# Shaping a nanobody against an HPt domain

The target is an HPt domain-containing protein from Alphaproteobacteria. The binding site is a mostly helical surface where nonpolar and aromatic side chains lie among charged ones. The binder is a 126-residue nanobody with binding loops CDR1, CDR2 and CDR3, numbered sequentially rather than by an antibody scheme. All structures and binding outcomes here are computed, not measured.

Target sequence: MPHRLHKETPQLVAAFEKRLGNDKIELLSTADCLYASGSKVDFEVVRYIAHRIVGSARLFGCEDLTKPALDVQRLVENGADTDVVIQAVKKLADLIDRKLVEGIPGPDLSGLKLH

Starting nanobody: QVQLVESGGGLVQAGGSLRLSCAASGRIYSNMIFGWFRQAPGKEREIVGAINGEDGSTYYADSVRGRVTISRDYAQNTVYLQMNSLKPEDTAVYYCAAHYNFGGGISTDPSKYDYWGQGTQVTVSS

The two are predicted to dock like this:
């Protein structure tokens, strides 16, 4: 049976997948810069990307990204050692990669009215 | 760790055109805003315009609207300010600047720009 109520869900999922993939790439490349130099702006970029993932992960059925992303956000906010931040970023990036390989499940629309 | 170097300034006659270049190097984020500011003697630094590096959208101050165009060469990490129909009141030091887009888009506030070039003088004679 076609689910006409959710015609836009595949497009929303694809856009989220693209954003999440870009976030992974930028997190990893910024982590390389943290290792070498660690400017304040580089840490702020890491915090912002993590914060954005915290805000969106549940909506797309990726709630298991929420705690790893929040850990990254909190570690930067609290001034944690650079090595600790880098390891948290790599952990988050690995989990993002797994979600992209498994496929994004999308929002659970069985209990929601999105029209 | 973003370095910005302006070039292309100089003396030009009123009604003329000039293209400024801003070479960017170092850690260039995909979500970065590049802006052009200017400062005339005795005045505060003001925005001329800016480009969002991620989506290519632009902003232009009312004082220059219709006379300037900002563009970017992504391969060479260079931002251009094309200025046409120049007037003596366009005489100023022109600065390239950049900030990361933390969700607010293009900022017109100079204090939000983390990286600055050293400036290039543009002098428009009558």

At the start, CDR1 residues Arg27, Tyr29 and Ser30 meet the target around Glu26, Thr30 and Cys33. Glu54 in CDR2 pairs with target Arg19, while Tyr100 and Phe102 in CDR3 rest on target Val45 and Tyr48. Each step makes replacements in the baseline, the best nanobody so far, and is compared with it.

## Step 1: Y29W/Y100L

Does Y29W/Y100L sacrifice predicted binding strength?

Result: No, strength is about the same, and the baseline stays. Tyr29 in CDR1 lies against target Glu26, Thr30 and Val45 and hydrogen-bonds to Asp42; tryptophan instead covers Val41 and Val45. Leu100 gives up tyrosine's packing on target Val45 and Tyr48 and only grazes Val41. New salt bridges, from binder Arg27 to target Asp42 and binder Glu54 to target Arg52, may offset the losses.

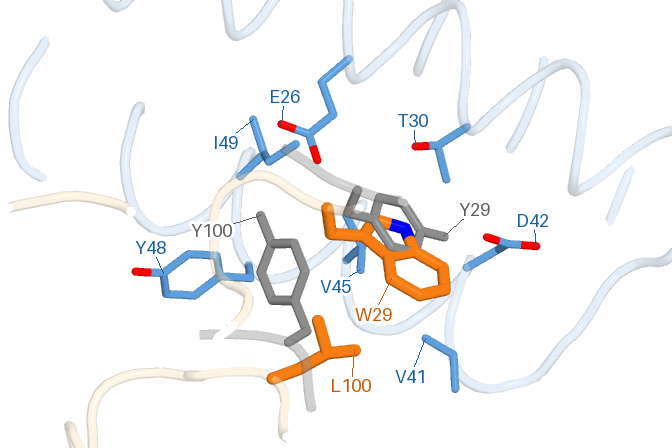
Y29W/Y100L near target Glu26, Val41, Val45 and Tyr48, with old side chains gray, new ones orange and target residues blue. The close-ups each come from a single predicted structure, whose polar contacts are dashed; the text goes by what most predictions agree on, which may be fewer bonds.

## Step 2: K112S

Does K112S leave binding unchanged?

Result: No, predicted binding goes down, so Lys112 stays. This CDR3 lysine has no lasting contact with the target, yet the serine variant cannot be placed reliably. The contacts do not explain the loss.

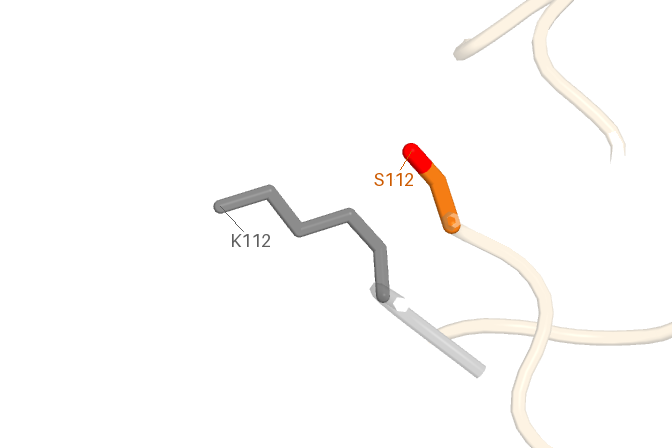
K112S, with no target residue close enough to draw.

## Step 3: Y115K

Does Y115K make the association less stable?

Result: Yes, the modelled association becomes less stable, so Tyr115 stays. It only brushes target Val41, but with lysine the binding position becomes uncertain. The ring may help support CDR3 itself.

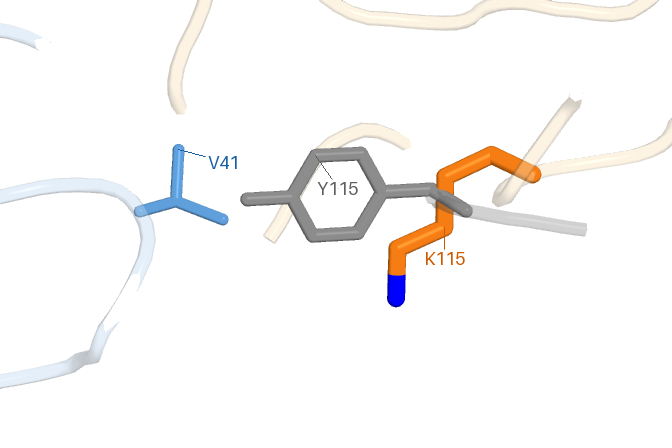
Y115K beside target Val41.

## Step 4: Y100S

Does Y100S strengthen or weaken the complex?

Result: It weakens the predicted complex and is dropped. Tyr100 lies against target Val45 and Tyr48, whereas the serine variant has no dependable pose. Since leucine is tolerated alongside Trp29, serine may simply be too small and polar.

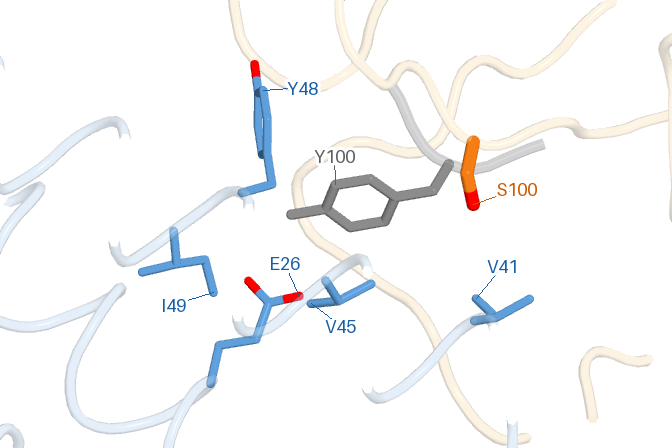
Y100S near target Val41, Val45 and Tyr48.

## Step 5: N31F/D114Q

Would the nanobody bind better or worse after N31F/D114Q?

Result: Better, by prediction, and both replacements enter the baseline. Asn31 in CDR1 hardly reaches target Glu26 and Arg52, but phenylalanine settles against Val45, Tyr48 and Ile49, a nonpolar patch suited to its ring. Gln114 in CDR3 loses the aspartate's contact with target Val41.

Elsewhere, binder Tyr29 moves its hydrogen bond from target Asp42 to Thr30, binder Tyr100 shifts from target Val45 to Val41, and binder Glu54 pairs with target Arg52. This step alone cannot divide the credit between the replacements.

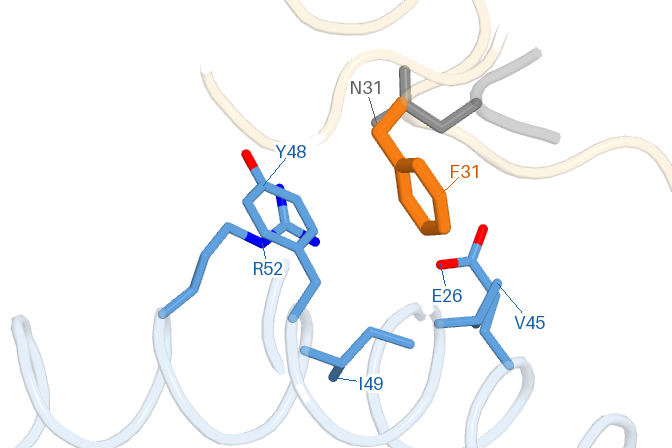
N31F near target Val45, Tyr48 and Ile49.

## Step 6: R27Q

Is R27Q an improvement over the baseline?

Result: No, it is a predicted setback, so Arg27 stays. Arginine hydrogen-bonds to target Thr30 and lies against Cys33, while glutamine only bonds to target Ser29. Lost reach or lost charge could be responsible.

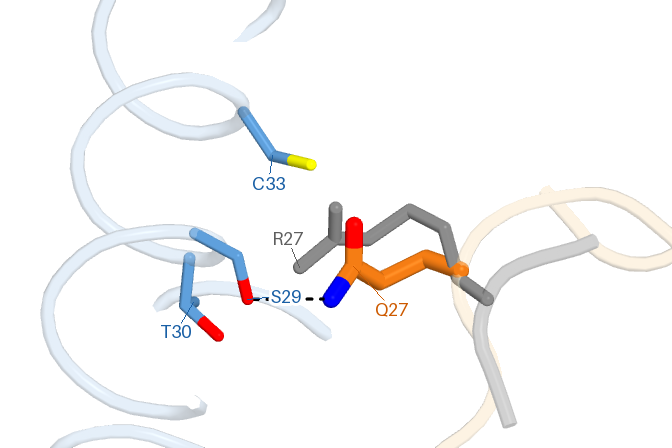
R27Q beside target Ser29, Thr30 and Cys33.

## Step 7: Y29R/E54Y

Does Y29R/E54Y sacrifice binding strength?

Result: Yes, a great deal of predicted strength is lost, and neither replacement is kept. Tyr29 rests on target Glu26 and Val45 and bonds to Thr30, while binder Glu54 forms a salt bridge with target Arg52. The variant gives up both that ring and that negative charge and cannot be positioned confidently. Either loss could matter.

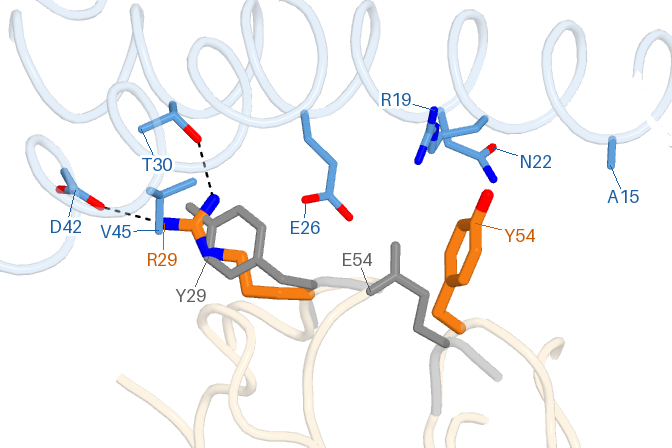
Y29R/E54Y near target Arg19, Glu26, Thr30 and Val45.

## Step 8: F102K

Does F102K leave binding unchanged?

Result: No, computed binding goes down, so Phe102 stays. Its ring spreads over target Glu44, Val45 and Tyr48, whereas lysine only skims Glu44 and Tyr48. A positive charge near the glutamate apparently cannot replace broad packing.

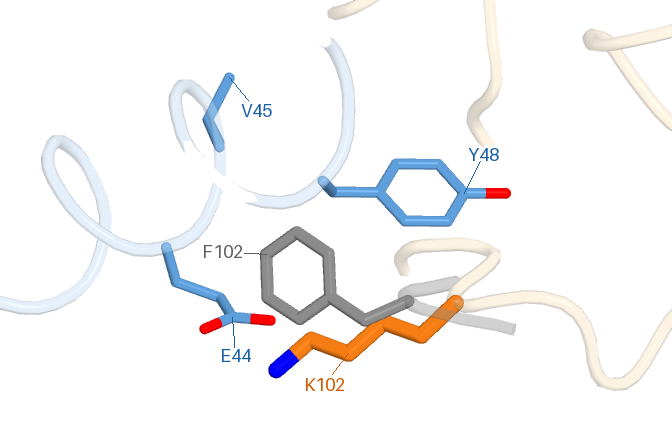
F102K beside target Glu44, Val45 and Tyr48.

## Step 9: R27M

Does R27M make the association less stable?

Result: Yes, it is predicted to be far less stable, and the baseline stands. Arg27 contacts target Thr30 and Cys33, but the methionine variant finds no reliable placement. Methionine is long but lacks hydrogen-bond donors and charge, which may explain why it fares worse than glutamine.

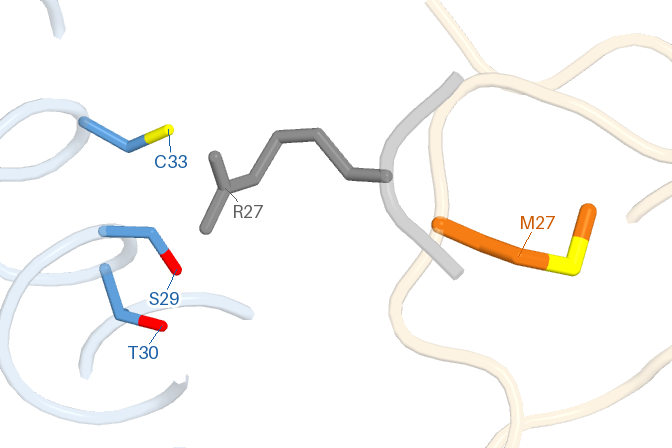
R27M laid onto the earlier design's pose, near target Ser29, Thr30 and Cys33.

## Step 10: E54D

Does E54D strengthen or weaken the complex?

Result: It strengthens the modelled complex and joins the baseline. Aspartate keeps the salt bridge to target Arg52 and adds packing and a hydrogen bond with Tyr48. In this setting, the shorter side chain may position its carboxylate better between them.

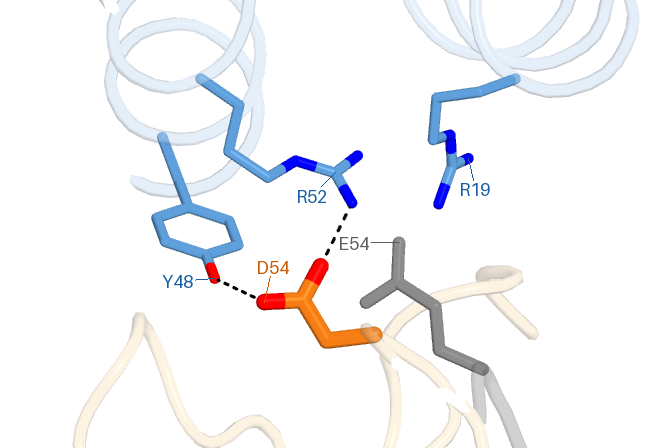
E54D near target Arg19, Tyr48 and Arg52.

## Step 11: F31N

Would the nanobody bind better or worse after F31N?

Result: Far worse, by prediction, so Phe31 stays. Its packing on target Val45, Tyr48 and Ile49 gives way to faint asparagine contacts with Glu26 and Tyr48. The pose shifts, and binder Tyr29 bonds to target Asp42 instead of Thr30. Because Gln114 remains, this reversal isolates the phenylalanine as a major contributor.

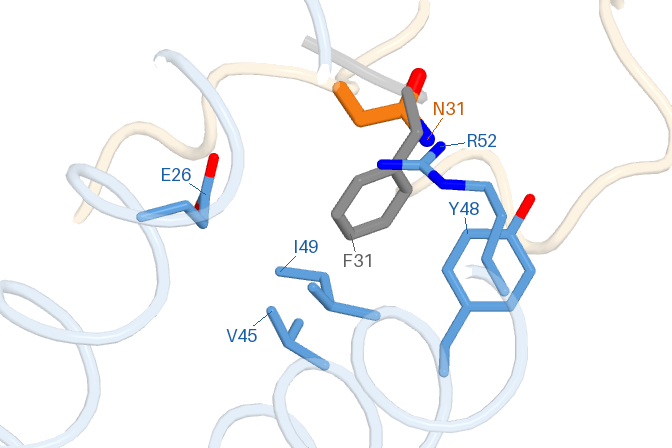
F31N near target Glu26, Val45, Tyr48 and Ile49.

## Step 12: I33L

Is I33L an improvement over the baseline?

Result: Yes, it is a predicted improvement and is carried forward. Neither isoleucine nor leucine at this CDR1 position steadily touches the target, so contacts do not explain the gain. An effect on loop shape is possible.

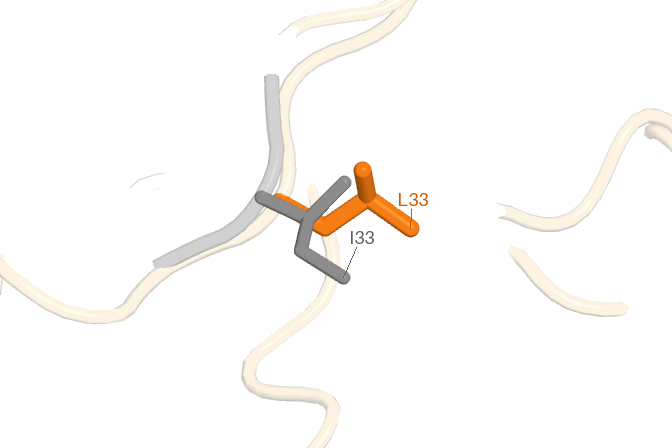
I33L, with no target residue near enough to draw.

## Step 13: F31V

Does F31V sacrifice binding strength?

Result: Yes, predicted strength falls sharply, so Phe31 stays. Valine reaches target Tyr48 but loses Val45 and Ile49, and binder Tyr29 again trades its bond to target Thr30 for Asp42. Being nonpolar seems insufficient without the ring's size.

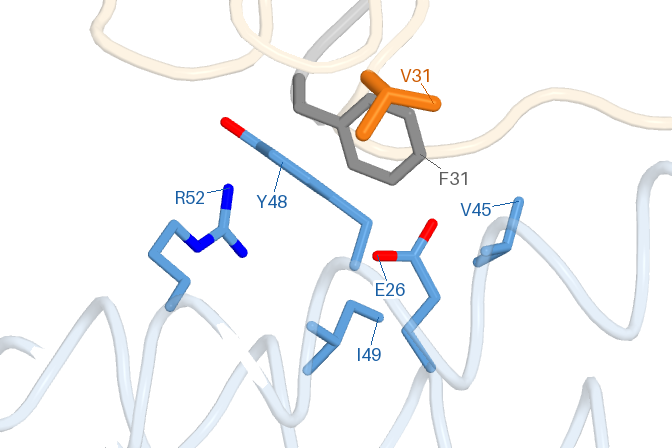
F31V near target Val45, Tyr48 and Ile49.

## Step 14: R27V/F102H

Does R27V/F102H leave binding unchanged?

Result: No, predicted binding drops steeply, and the baseline stands. Arg27 now lies on target Cys33, hydrogen-bonds to Ser39 and forms a salt bridge with Asp42; valine can supply neither polar interaction. Histidine puts a smaller, more polar ring where Phe102 covers target Glu44, Val45 and Tyr48. No trustworthy pose emerges, and the two effects cannot be separated.

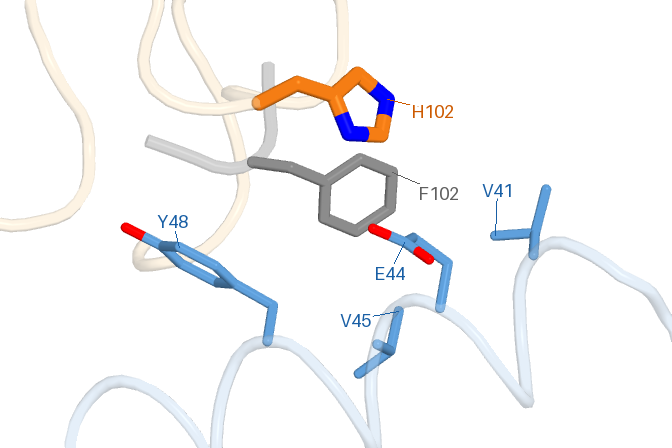
F102H laid onto the earlier design's pose, near target Glu44, Val45 and Tyr48.

## Step 15: S30Y

Does S30Y make the association less stable?

Result: Yes, the computed association is much less stable, so Ser30 stays. This CDR1 serine hydrogen-bonds to target Asn22 and Glu26. Tyrosine keeps the backbone bond to Glu26, touches target Arg19, Asn22, Asp23, Glu26 and Arg52, and bonds to Asp23 and Arg52. Despite this wider contact, it loses the serine's side-chain bonds and may crowd a polar spot.

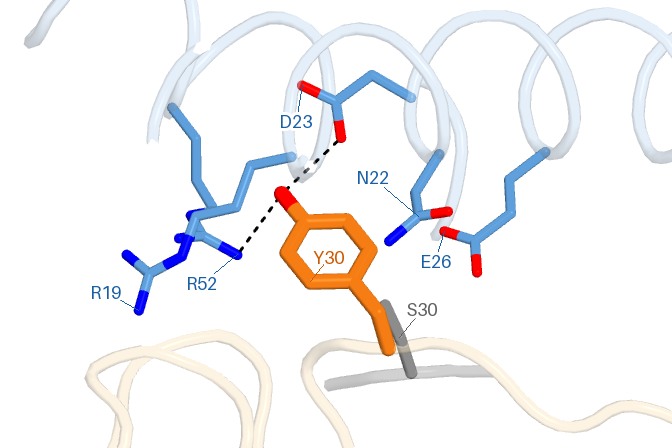
S30Y among target Arg19, Asn22, Asp23, Glu26 and Arg52.

## Step 16: Y29M

Does Y29M strengthen or weaken the complex?

Result: It weakens the predicted complex, so Tyr29 stays. Methionine still lies against target Glu26 and Val45 but loses the hydrogen bond to Thr30, even though binder Arg27 picks one up. Tyrosine's ring, its hydroxyl or both probably matter.

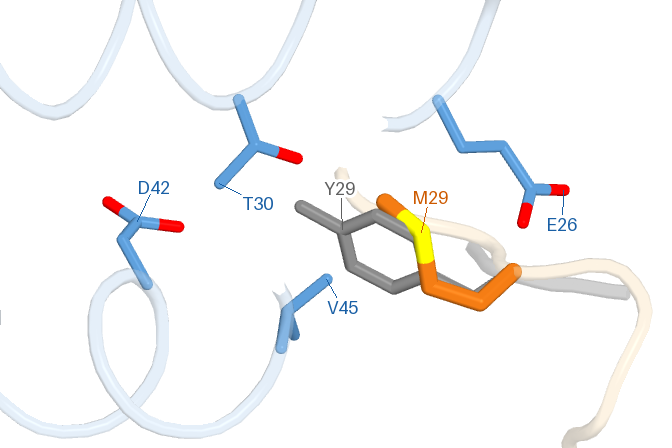
Y29M near target Glu26, Thr30 and Val45.

## Step 17: D54E

Would the nanobody bind better or worse after D54E?

Result: Neither; predicted binding is similar, and Asp54 stays. Both acids hydrogen-bond to target Tyr48 and pair with Arg52. This tempers step 10: with Leu33 present, side-chain length seems to matter little.

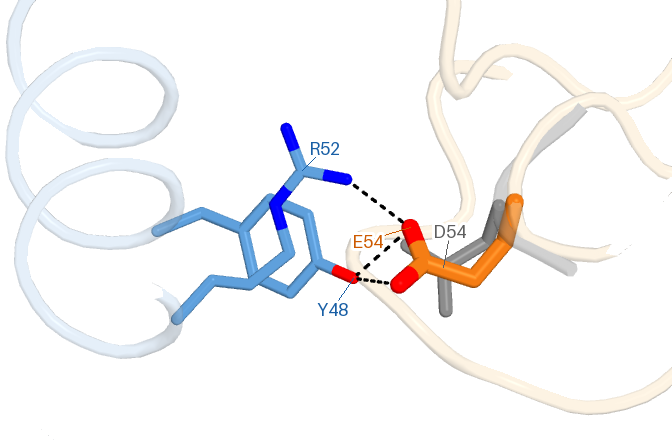
D54E beside target Tyr48 and Arg52.

## Step 18: R27I/F102R

Is R27I/F102R an improvement over the baseline?

Result: No, it is a large predicted setback and is dropped. Isoleucine cannot reproduce Arg27's bonds to target Ser39 and Asp42, and Arg102 puts a charge where phenylalanine covers target Val45 and Tyr48. The variant cannot be placed with confidence, and either replacement may contribute.

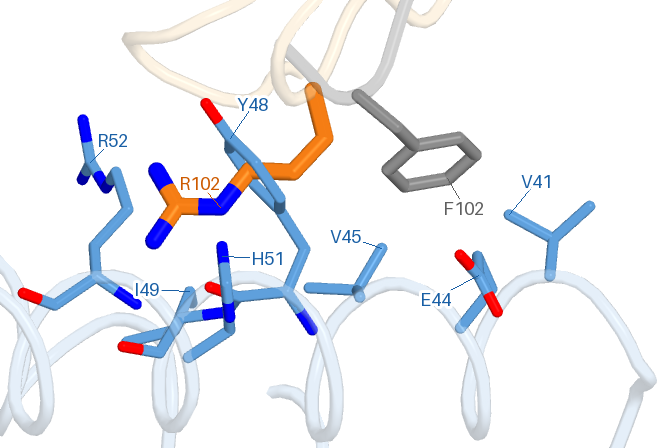
F102R laid onto the earlier design's pose, near target Glu44, Val45, Tyr48 and Arg52.

## The resulting design

The best design is the baseline from step 12, carrying N31F/I33L/E54D/D114Q. It is predicted to bind far better than the start, with a confidently modelled interface.

Final nanobody: QVQLVESGGGLVQAGGSLRLSCAASGRIYSFMLFGWFRQAPGKEREIVGAINGDDGSTYYADSVRGRVTISRDYAQNTVYLQMNSLKPEDTAVYYCAAHYNFGGGISTDPSKYQYWGQGTQVTVSS

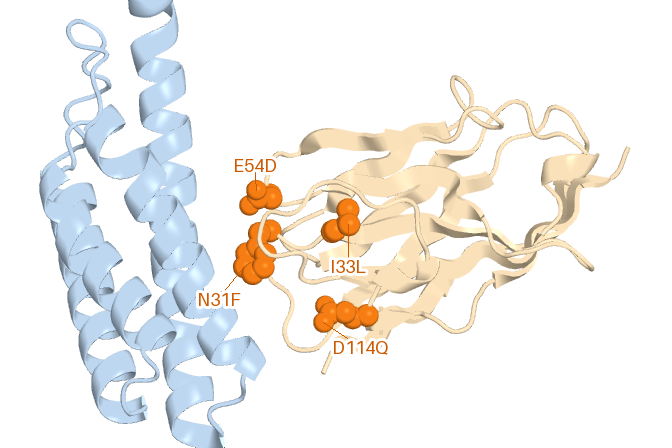
The final complex, with the target pale blue, the binder pale orange and side chains that differ from the start as orange spheres.

## What this target wants

The predictions favor aromatic cover for the target's nonpolar patch: binder Phe31 on Val45, Tyr48 and Ile49, and binder Phe102 on Glu44, Val45 and Tyr48. Binder Tyr100 adds packing on target Val41, and the backbone of binder Gly103 bonds to target Tyr48.

Around that patch, they favor well-placed polar groups. Binder Arg27 reaches target Cys33, Ser39 and Asp42. Binder Tyr29 combines packing with a bond to target Thr30, and the small binder Ser30 bonds to target Asn22 and Glu26. Either acid at binder position 54 suits target Tyr48 and Arg52.

In the binder, the predictions argue against smaller side chains at 31, serine at 100, lysine at 102, uncharged replacements at 27, methionine at 29 and tyrosine at 30. They also favor Leu33, Lys112 and Tyr115, although these make little or no contact with the target.